Side-chain swaps in a nanobody against an InsH transposase domain

The target was a bacterial transposase InsH N-terminal domain-containing protein, possibly just one domain of it: MVFGGKLNRQNRWVILAELIPWDKVEEKYAALFVTNNGRPALPVRVALGALIIKEKSKLPDEELVEYIRESPYLQYFLGYEGYKDELPFDPSMMVHFRKRLSGNILKEINALIIEKNKADDEGRELCT

The starting nanobody, numbered sequentially rather than by an antibody scheme, was: EVQLVESGGGLVQAGGSLRLSCVASGIDSRLVYVAWYRQPPGNERDWVATIARRKTYYADSVKGRFTVSRDNAKNTLYLQMNSLEPEDTATYYCWDFIFDIWGQGTLVTVSS

Backbone model:
């Protein structure tokens, strides 16, 4: 049970995390996160989730990483299985995330959310 | 782009019922993760209800009296409000969390 099952299921970040097709997202963008200095590369969900949190919170990069450190809900959104009282990454990494994930990436994520939920609705019909 | 337009507000007596509508427009519009908020006169916006795909959530103050629903064919979100109380008087807004857009609001006044 992630986070010991204590997260409020009504929390907006928990809900949003369940709407995003993370496996399709990781398949689509995995090649962008092969690191030159090797090890370890951050998961796609961490980098992309940080960009989504940035867009919705409007926080400066340094405040963003502190916000994530303080919030088990944001850590759940990034794919953590339990709370860690530490920065998710150095704030300077946000510059690298923006460079690797093009300026339209958030629109692409929104489109994938819509596609997934359209397919799930049609799954009542498409289970044929 | 995506736009939200609320309608159905008005004056209703306490104990009465009212149904609000929120129509989404735009080529890529789809009501996947949407909510109703309300702003009582002189106060901040309060969360009322959420629908995310097939799940619904309600604030304790409206649970059992309000029902949120969605018609995907019409891209419309509904809020059915029953057993209205004067404290339900507010401007009601719909909000799409995916696109981060708000509607203009529709006023509901509940008279005693």
């Amino acid at each position: 049970m992630v986070f010991g099952g204590k997260l409020n299921r009504q929390n907006r970040w928990v809900i949003l995390a369940e709407l995003i097709p993370w496996d399709k997202v990781e398949e689509k963008y995995a090649a962008l996160f092969v690191t030159n200095n090797g090890r370890p590369a951050l998961p796609v969900r961490v980098a992309l989730g940080a960009l989504i949190i940035k867009e919705k919170s409007k926080l400066p990069d340094e405040e963003l990483v502190e916000y994530i450190r303080e919030s088990p809900y944001l850590q759940y959104f990034l794919g953590y299985e339990g709370y860690k009282d530490e920065l998710p990454f150095d704030p300077s990494m946000m510059v690298h995330f923006r460079k690797r994930l093009s300026g339209n990436i958030l629109k692409e994520i929104n489109a994938l959310i819509i596609e997934k939920n359209k397919a799930d609705d049609e799954g009542r019909e498409l289970c044929t | 782009e995506v736009q939200l337009v609320e309608s159905g507000g008005g004056l209703v007596q306490a104990g009465g019922s009212l149904r609000l509508s929120c129509v989404a427009s735009g080529i890529d519009s789809r009501l996947v993760y949407v909510a109703w908020y309300r702003q009582p006169p002189g106060n901040e916006r309060d969360w009322v209800a959420t629908i995310a795909r097939r799940k619904t959530y309600y604030a304790d103050s409206v649970k059992g009296r309000f029902t949120v629903s969605r018609d995907n064919a019409k891209n419309t979100l509904y809020l059915q409000m029953n057993s209205l109380e004067p404290e339900d008087t507010a401007t009601y807004y719909c909000w799409d969390f995916i696109f981060d857009i708000w509607g203009q609001g529709t006023l509901v006044t509940v008279s005693s």

All structures were computer models, and every effect on binding was predicted from them rather than measured.

The first variant combined Y33→F in the binder's CDR1 with Y58→A in CDR2. Y33 had rested against target R12, I15 and L19, while Y58 only grazed target Q10. The pair was predicted to be beneficial and became the current lead. F33 kept the tyrosine's partners and added target L16, and A58 made no steady contact. Binder W47 reached target Q10, while binder F97 lost its side-chain packing with target L16 and K56. A ring without a hydroxyl may suit this largely aliphatic patch, but neither swap was tested alone.

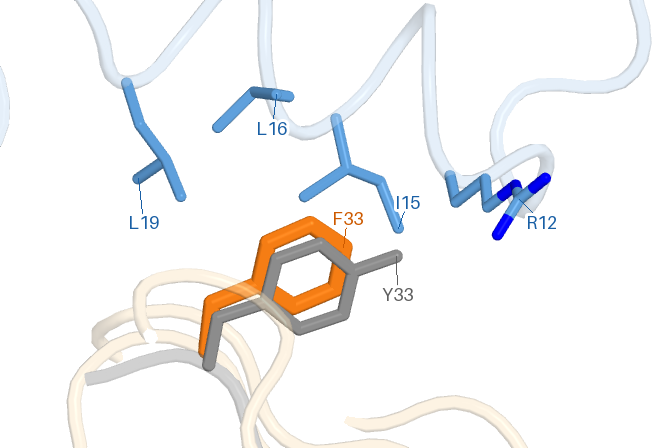
Y33→F beside target R12, I15, L16 and L19, with the old side chain gray, the new one orange and target residues blue. Here and below, any dashes link polar atoms that lie close in one sampled model; the discussion ignores those that don't recur across predictions.

In CDR3, F99→Y added a hydroxyl to a ring that lay against target I114. The calculation was indifferent, and the lead kept F99. The tyrosine only brushed target N110 and I114, so its hydroxyl apparently offered nothing useful.

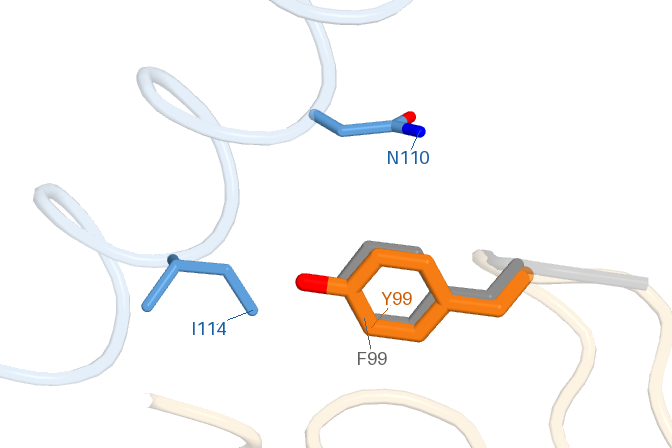
F99→Y with target N110 and I114.

Next door, I98→A shortened a side chain that had contacted target N110 and I113. This was predicted to be strongly deleterious and was dropped. The complex could no longer be modelled with confidence, so there were no new contacts to interpret. Isoleucine's branched hydrocarbon may have helped to seat CDR3.

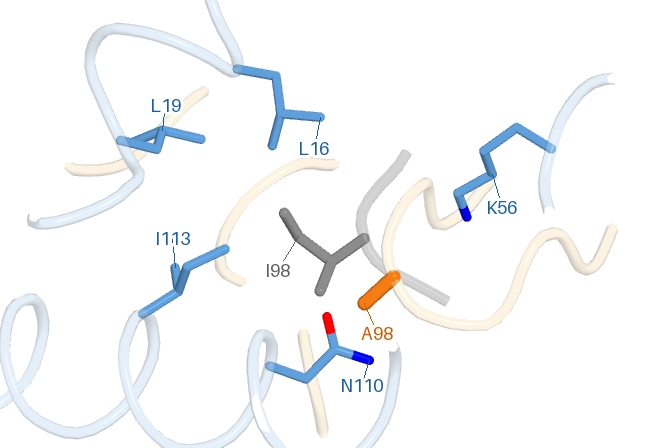
I98→A with target L16, L19, K56, N110 and I113.

The CDR2 swap K55→T replaced a lysine that had no steady partner in the current lead. It was predicted to be neutral and was not kept. Threonine found no partner either, suggesting that the charge here mattered little.

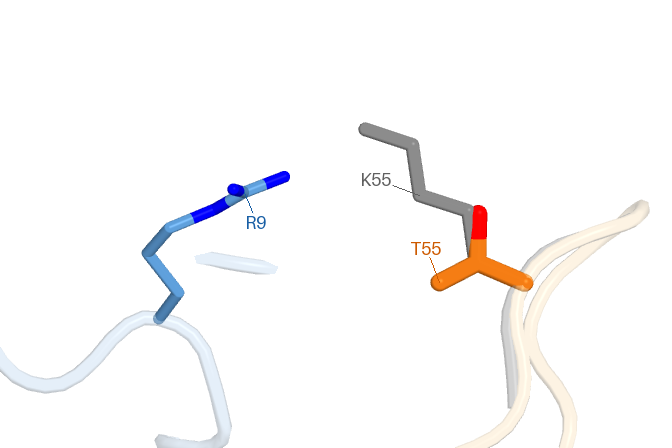
K55→T near target R9.

R53→G removed a well-connected CDR2 side chain. The arginine had touched target L19, hydrogen-bonded to N117 and formed a salt bridge with D120, while lying near the positive K116. The calculation favored the swap, and this variant became the current lead. G53 only skimmed target L19 and N117, and the nanobody shifted. Binder V32 traded target N117 for I113, and F97 gained W13 and L16, while binder I98 and F99 left target I113 and I114, respectively. The new placement, perhaps with relief of repulsion from K116, seems to have outweighed the lost salt bridge.

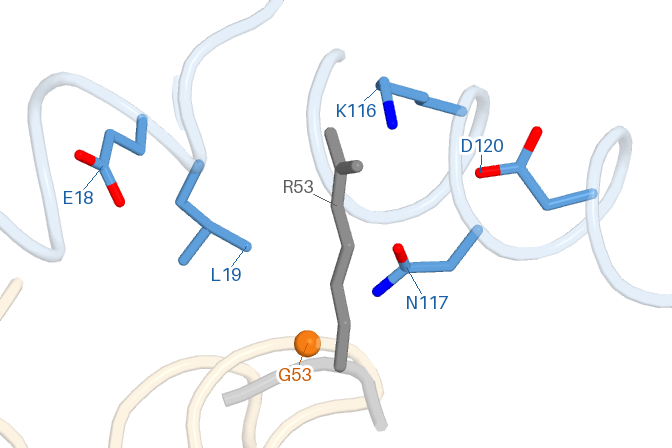
R53→G with target E18, L19, K116, N117 and D120.

I27→E put a negative charge at a CDR1 position with no stable target contact. The predicted effect was negligible, and I27 stayed. The glutamate also remained off the interface. Elsewhere, binder D100 gained a salt bridge to target K56 and binder I98 lost target L16, to no evident net effect.

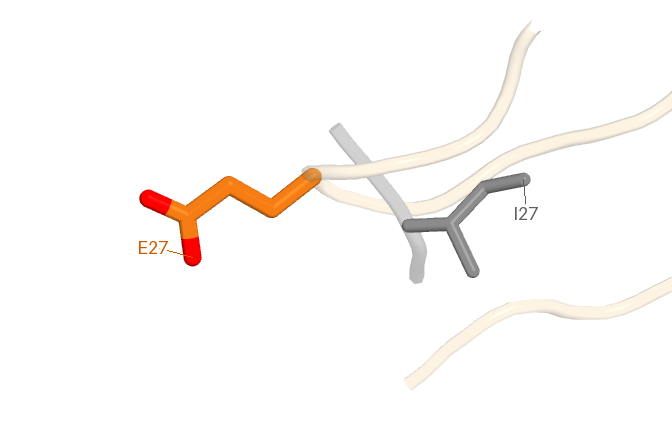
I27→E, with no target residue near enough to be drawn.

Another variant paired F33→M with D100→W in CDR3. F33 had lain against target R12, I15, L16 and L19, and D100 had been at the fringe of target K56. The pair was heavily disfavored and was discarded. M33 retained the ring's partners and W100 leaned on K56, but binder F97 lost its packing with target W13, L16 and K56. Flexible methionine may have fitted less well than a ring, or bulky tryptophan may have displaced F97; the two could not be separated.

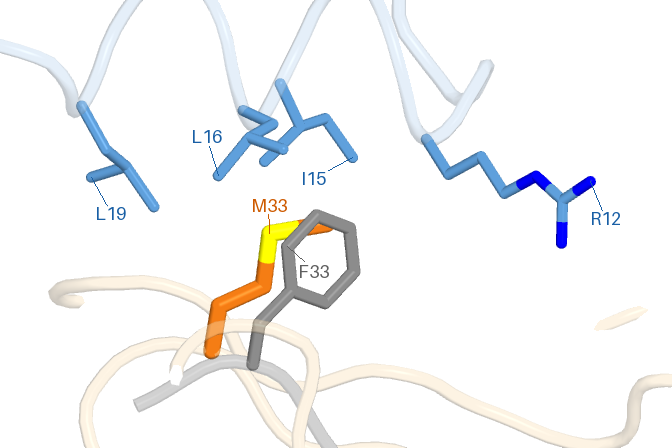
F33→M with target R12, I15, L16 and L19.

F97→Y and F99→Y then added hydroxyls to both CDR3 rings. F97 had touched target R12, W13, L16 and K56, with a backbone hydrogen bond to K56, and F99 now sat against target L106, K107 and N110. Together they were predicted to be neutral, leaving the lead unchanged. Y99 held the same partners, whereas Y97 kept only R12 and the backbone bond. New polar links from binder I98 and D100 to target K56 may have offset the lost packing.

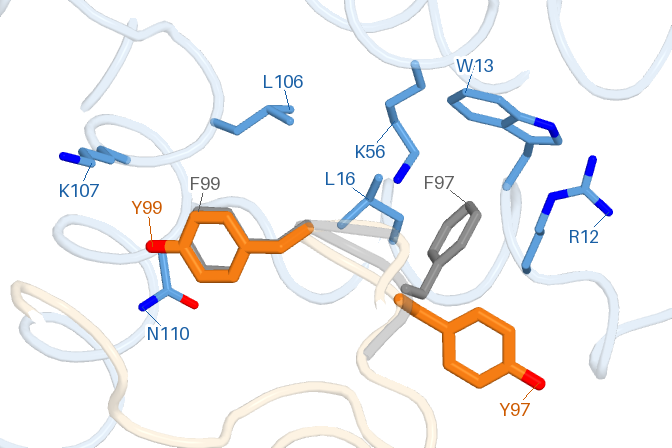
F97→Y and F99→Y with target R12, W13, L16, K56, L106, K107 and N110.

F97→D exchanged that same ring, nestled among target R12, W13, L16 and K56, for a small acid. The calculation neither favored nor disfavored it, and F97 was retained. D97 formed salt bridges with R12 and K56 and preserved the backbone bond, and binder D100 bridged to both as well. Because this site offered both hydrophobic surface and positive charge, charge pairing could apparently stand in for ring packing.

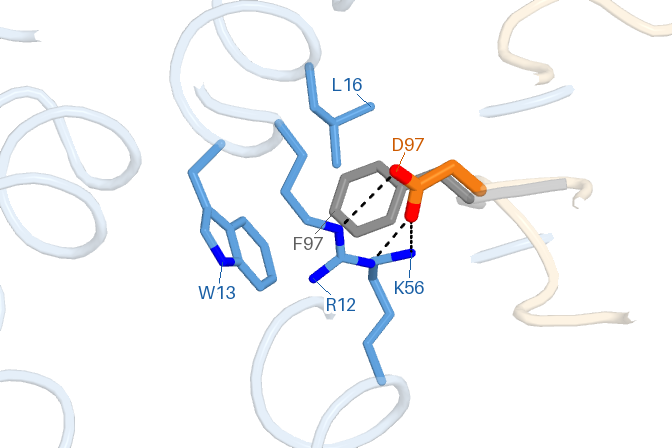
F97→D with target R12, W13, L16 and K56.

G53→H was tried together with F97→V. The glycine had scarcely reached target L19 and N117, while the ring had its usual partners, target R12, W13, L16 and K56. The prediction was again neutral, and neither swap was adopted. H53 hydrogen-bonded to N117, and V97 kept R12 and the backbone bond to K56. That bond had survived every swap at position 97, which may explain the tolerance there, although opposing effects could have cancelled in this pair.

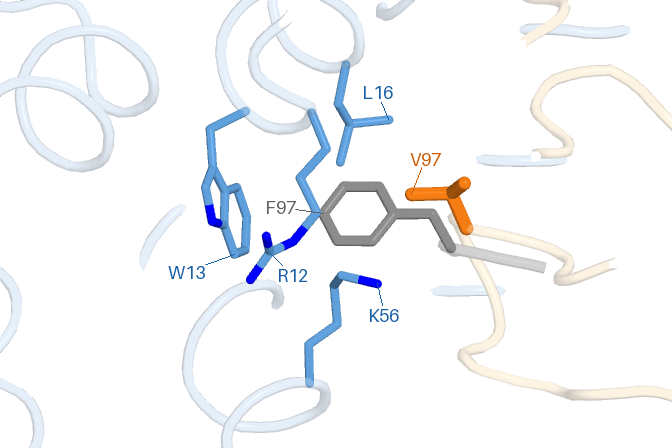
F97→V with target R12, W13, L16 and K56.

D28→T in CDR1 came with A58→Y, which restored the starting tyrosine. D28 had no lasting target contact, and A58 lightly touched target Q10. No appreciable change was predicted, so the lead stood. T28 stayed unengaged, and Y58 hydrogen-bonded to Q10 through the backbone, which needs no particular side chain. This hinted, without proving it, that the first variant owed more to F33 than to A58.

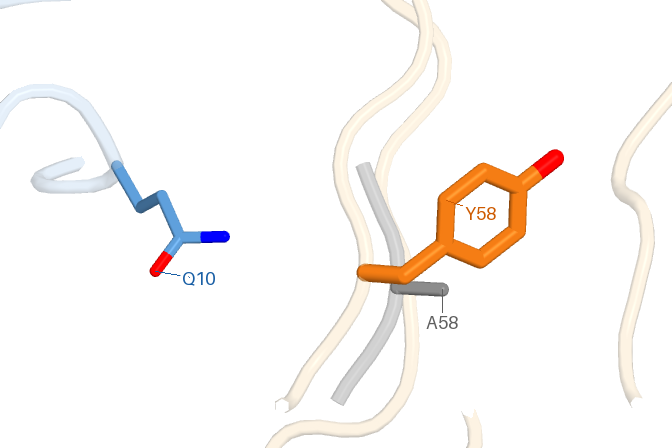
A58→Y beside target Q10.

At the base of CDR3, W95→S removed a large ring that had leaned on target R12. The swap was predicted to be beneficial and was carried forward as the current lead. S95 made no persistent contact, while binder D100 gained a salt bridge to target K56. That bridge had also appeared in neutral variants, so the contacts did not fully explain the gain. The smaller residue may have given the loop room to settle.

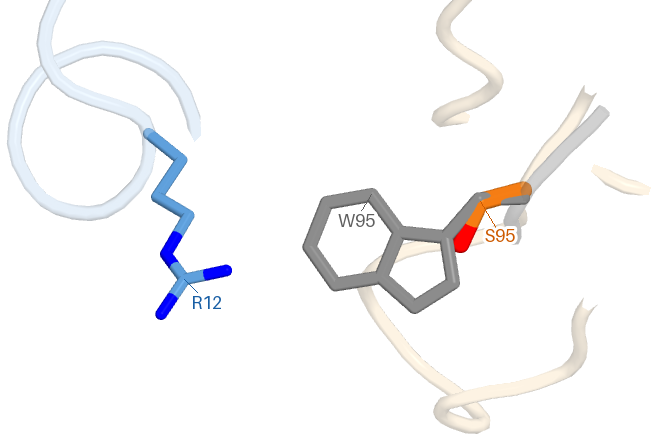
W95→S beside target R12.

V32→I in CDR1 was combined with I98→T. V32 had contacted target I113 and I114, and I98 now rested on target L16. The calculation strongly disfavored the pair, and both were dropped. I32 kept only I113, while T98 made just glancing contact with target L16, K56, L106 and N110. Binder A58 also lost a backbone bond to target Q10. A smaller, more polar residue at 98 was a plausible cause, given the alanine result, but the extra bulk at 32 could have contributed.

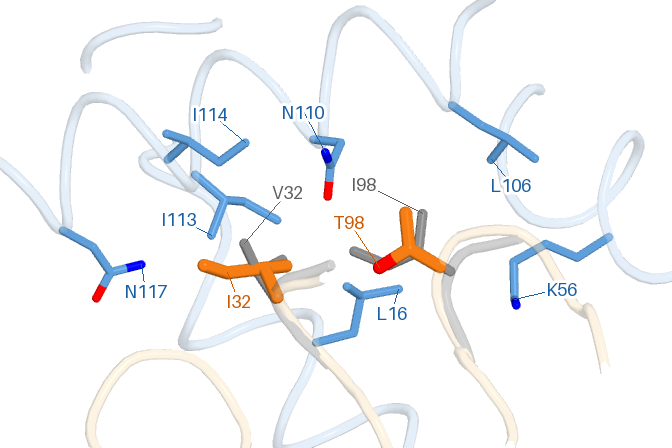
V32→I and I98→T with target L16, K56, L106, N110, I113, I114 and N117.

I98→R placed a long, charged side chain where isoleucine had met target L16. It was predicted to be deleterious and was not kept. R98 hydrogen-bonded to target N110, but the nanobody moved. Binder V32 lost target I114, and the backbone bonds from binder R30 to target N110 and from A58 to Q10 disappeared. Taken with alanine and threonine, this suggested that the site needed hydrophobic bulk that a hydrogen bond could not replace.

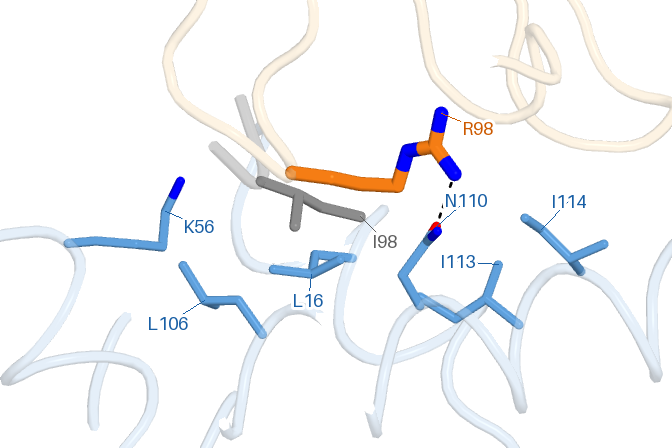
I98→R with target L16, K56, L106, N110, I113 and I114.

F99→D substituted an acid for the ring lying against target L106, K107 and N110. A large deleterious effect was predicted, and the lead kept F99. D99 found no steady partner, not even the positive K107. Binder I98 also left target L16, and R30 lost its backbone bond to N110. Unlike position 97, this one seemed unable to trade packing for charge.

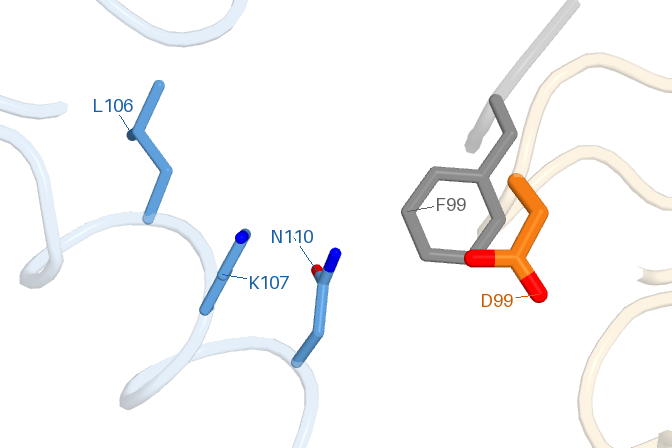
F99→D with target L106, K107 and N110.

F99→N replaced the same ring, on target L106, K107 and N110, with an uncharged amide. This too was strongly disfavored and set aside. N99 hardly reached N110, and binder R30 again lost its backbone bond. Since tyrosine was tolerated while both small polar residues were not, the likely problem was the missing broad ring surface rather than charge.

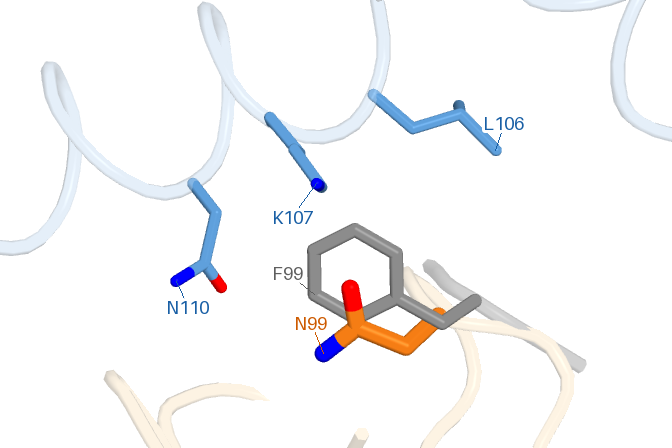
F99→N with target L106, K107 and N110.

G53→R returned the starting arginine to a position only loosely touching target L19 and N117. It was predicted to be markedly deleterious, so glycine remained. R53 regained those neighbours and the salt bridge to target D120, but again lay near K116. The nanobody shifted, losing the contact of V32 with target I113 and the backbone bonds of R30 to N110 and A58 to Q10. Histidine had been tolerated in a paired swap, so arginine's reach and charge, rather than any side chain at all, probably promoted a poorer placement.

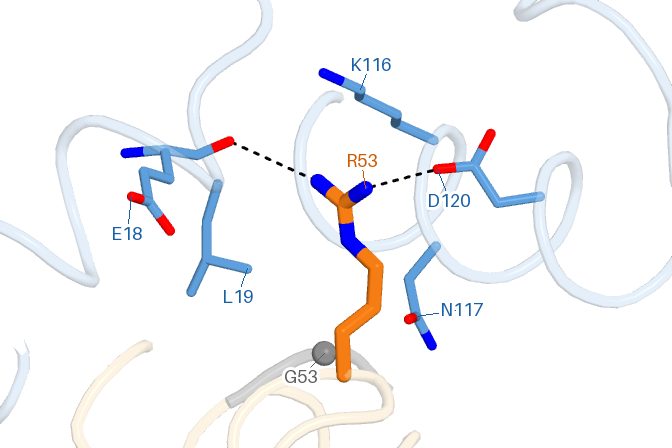
G53→R with target E18, L19, K116, N117 and D120.

The best design overall carried Y33→F, R53→G, Y58→A and W95→S. The calculation favored it by a wide margin over the start and modelled its interface with confidence. Its sequence was: EVQLVESGGGLVQAGGSLRLSCVASGIDSRLVFVAWYRQPPGNERDWVATIAGRKTYAADSVKGRFTVSRDNAKNTLYLQMNSLEPEDTATYYCSDFIFDIWGQGTLVTVSS

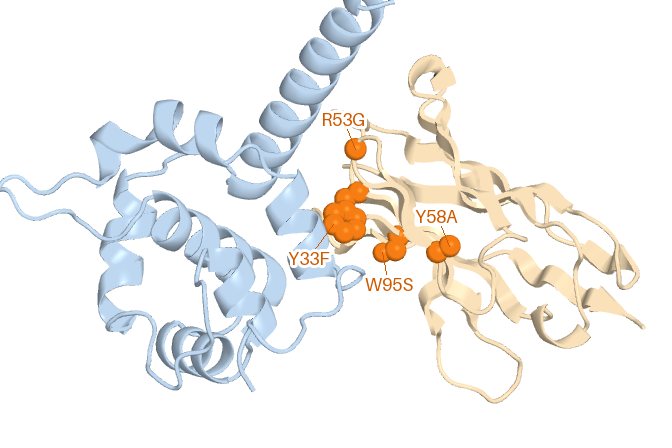
The whole final complex, with the target pale blue, the binder pale orange and side chains that differ from the start shown as orange spheres.

Overall, the predictions favored hydrophobic side chains across the target's helices. The clearest preferences were for binder isoleucine at 98, against target L16, and an aromatic ring at 99, against L106, K107 and N110. Binder F33 on target R12, I15, L16 and L19, and V32 on I113 and I114, completed this core, though neither was varied alone. Position 97 accepted varied side chains while keeping its backbone bond to target K56, and the acidic D100 paired with that lysine.

The calculation also favored glycine over arginine at binder position 53 and serine over tryptophan at 95, while the swaps at 27, 28 and 55 appeared to matter little. It argued against small or charged residues at 98, small polar residues at 99, and the combination of M33 with W100. Above all, it disfavored gaining a local salt bridge or hydrogen bond at the cost of how the whole nanobody sat on the target.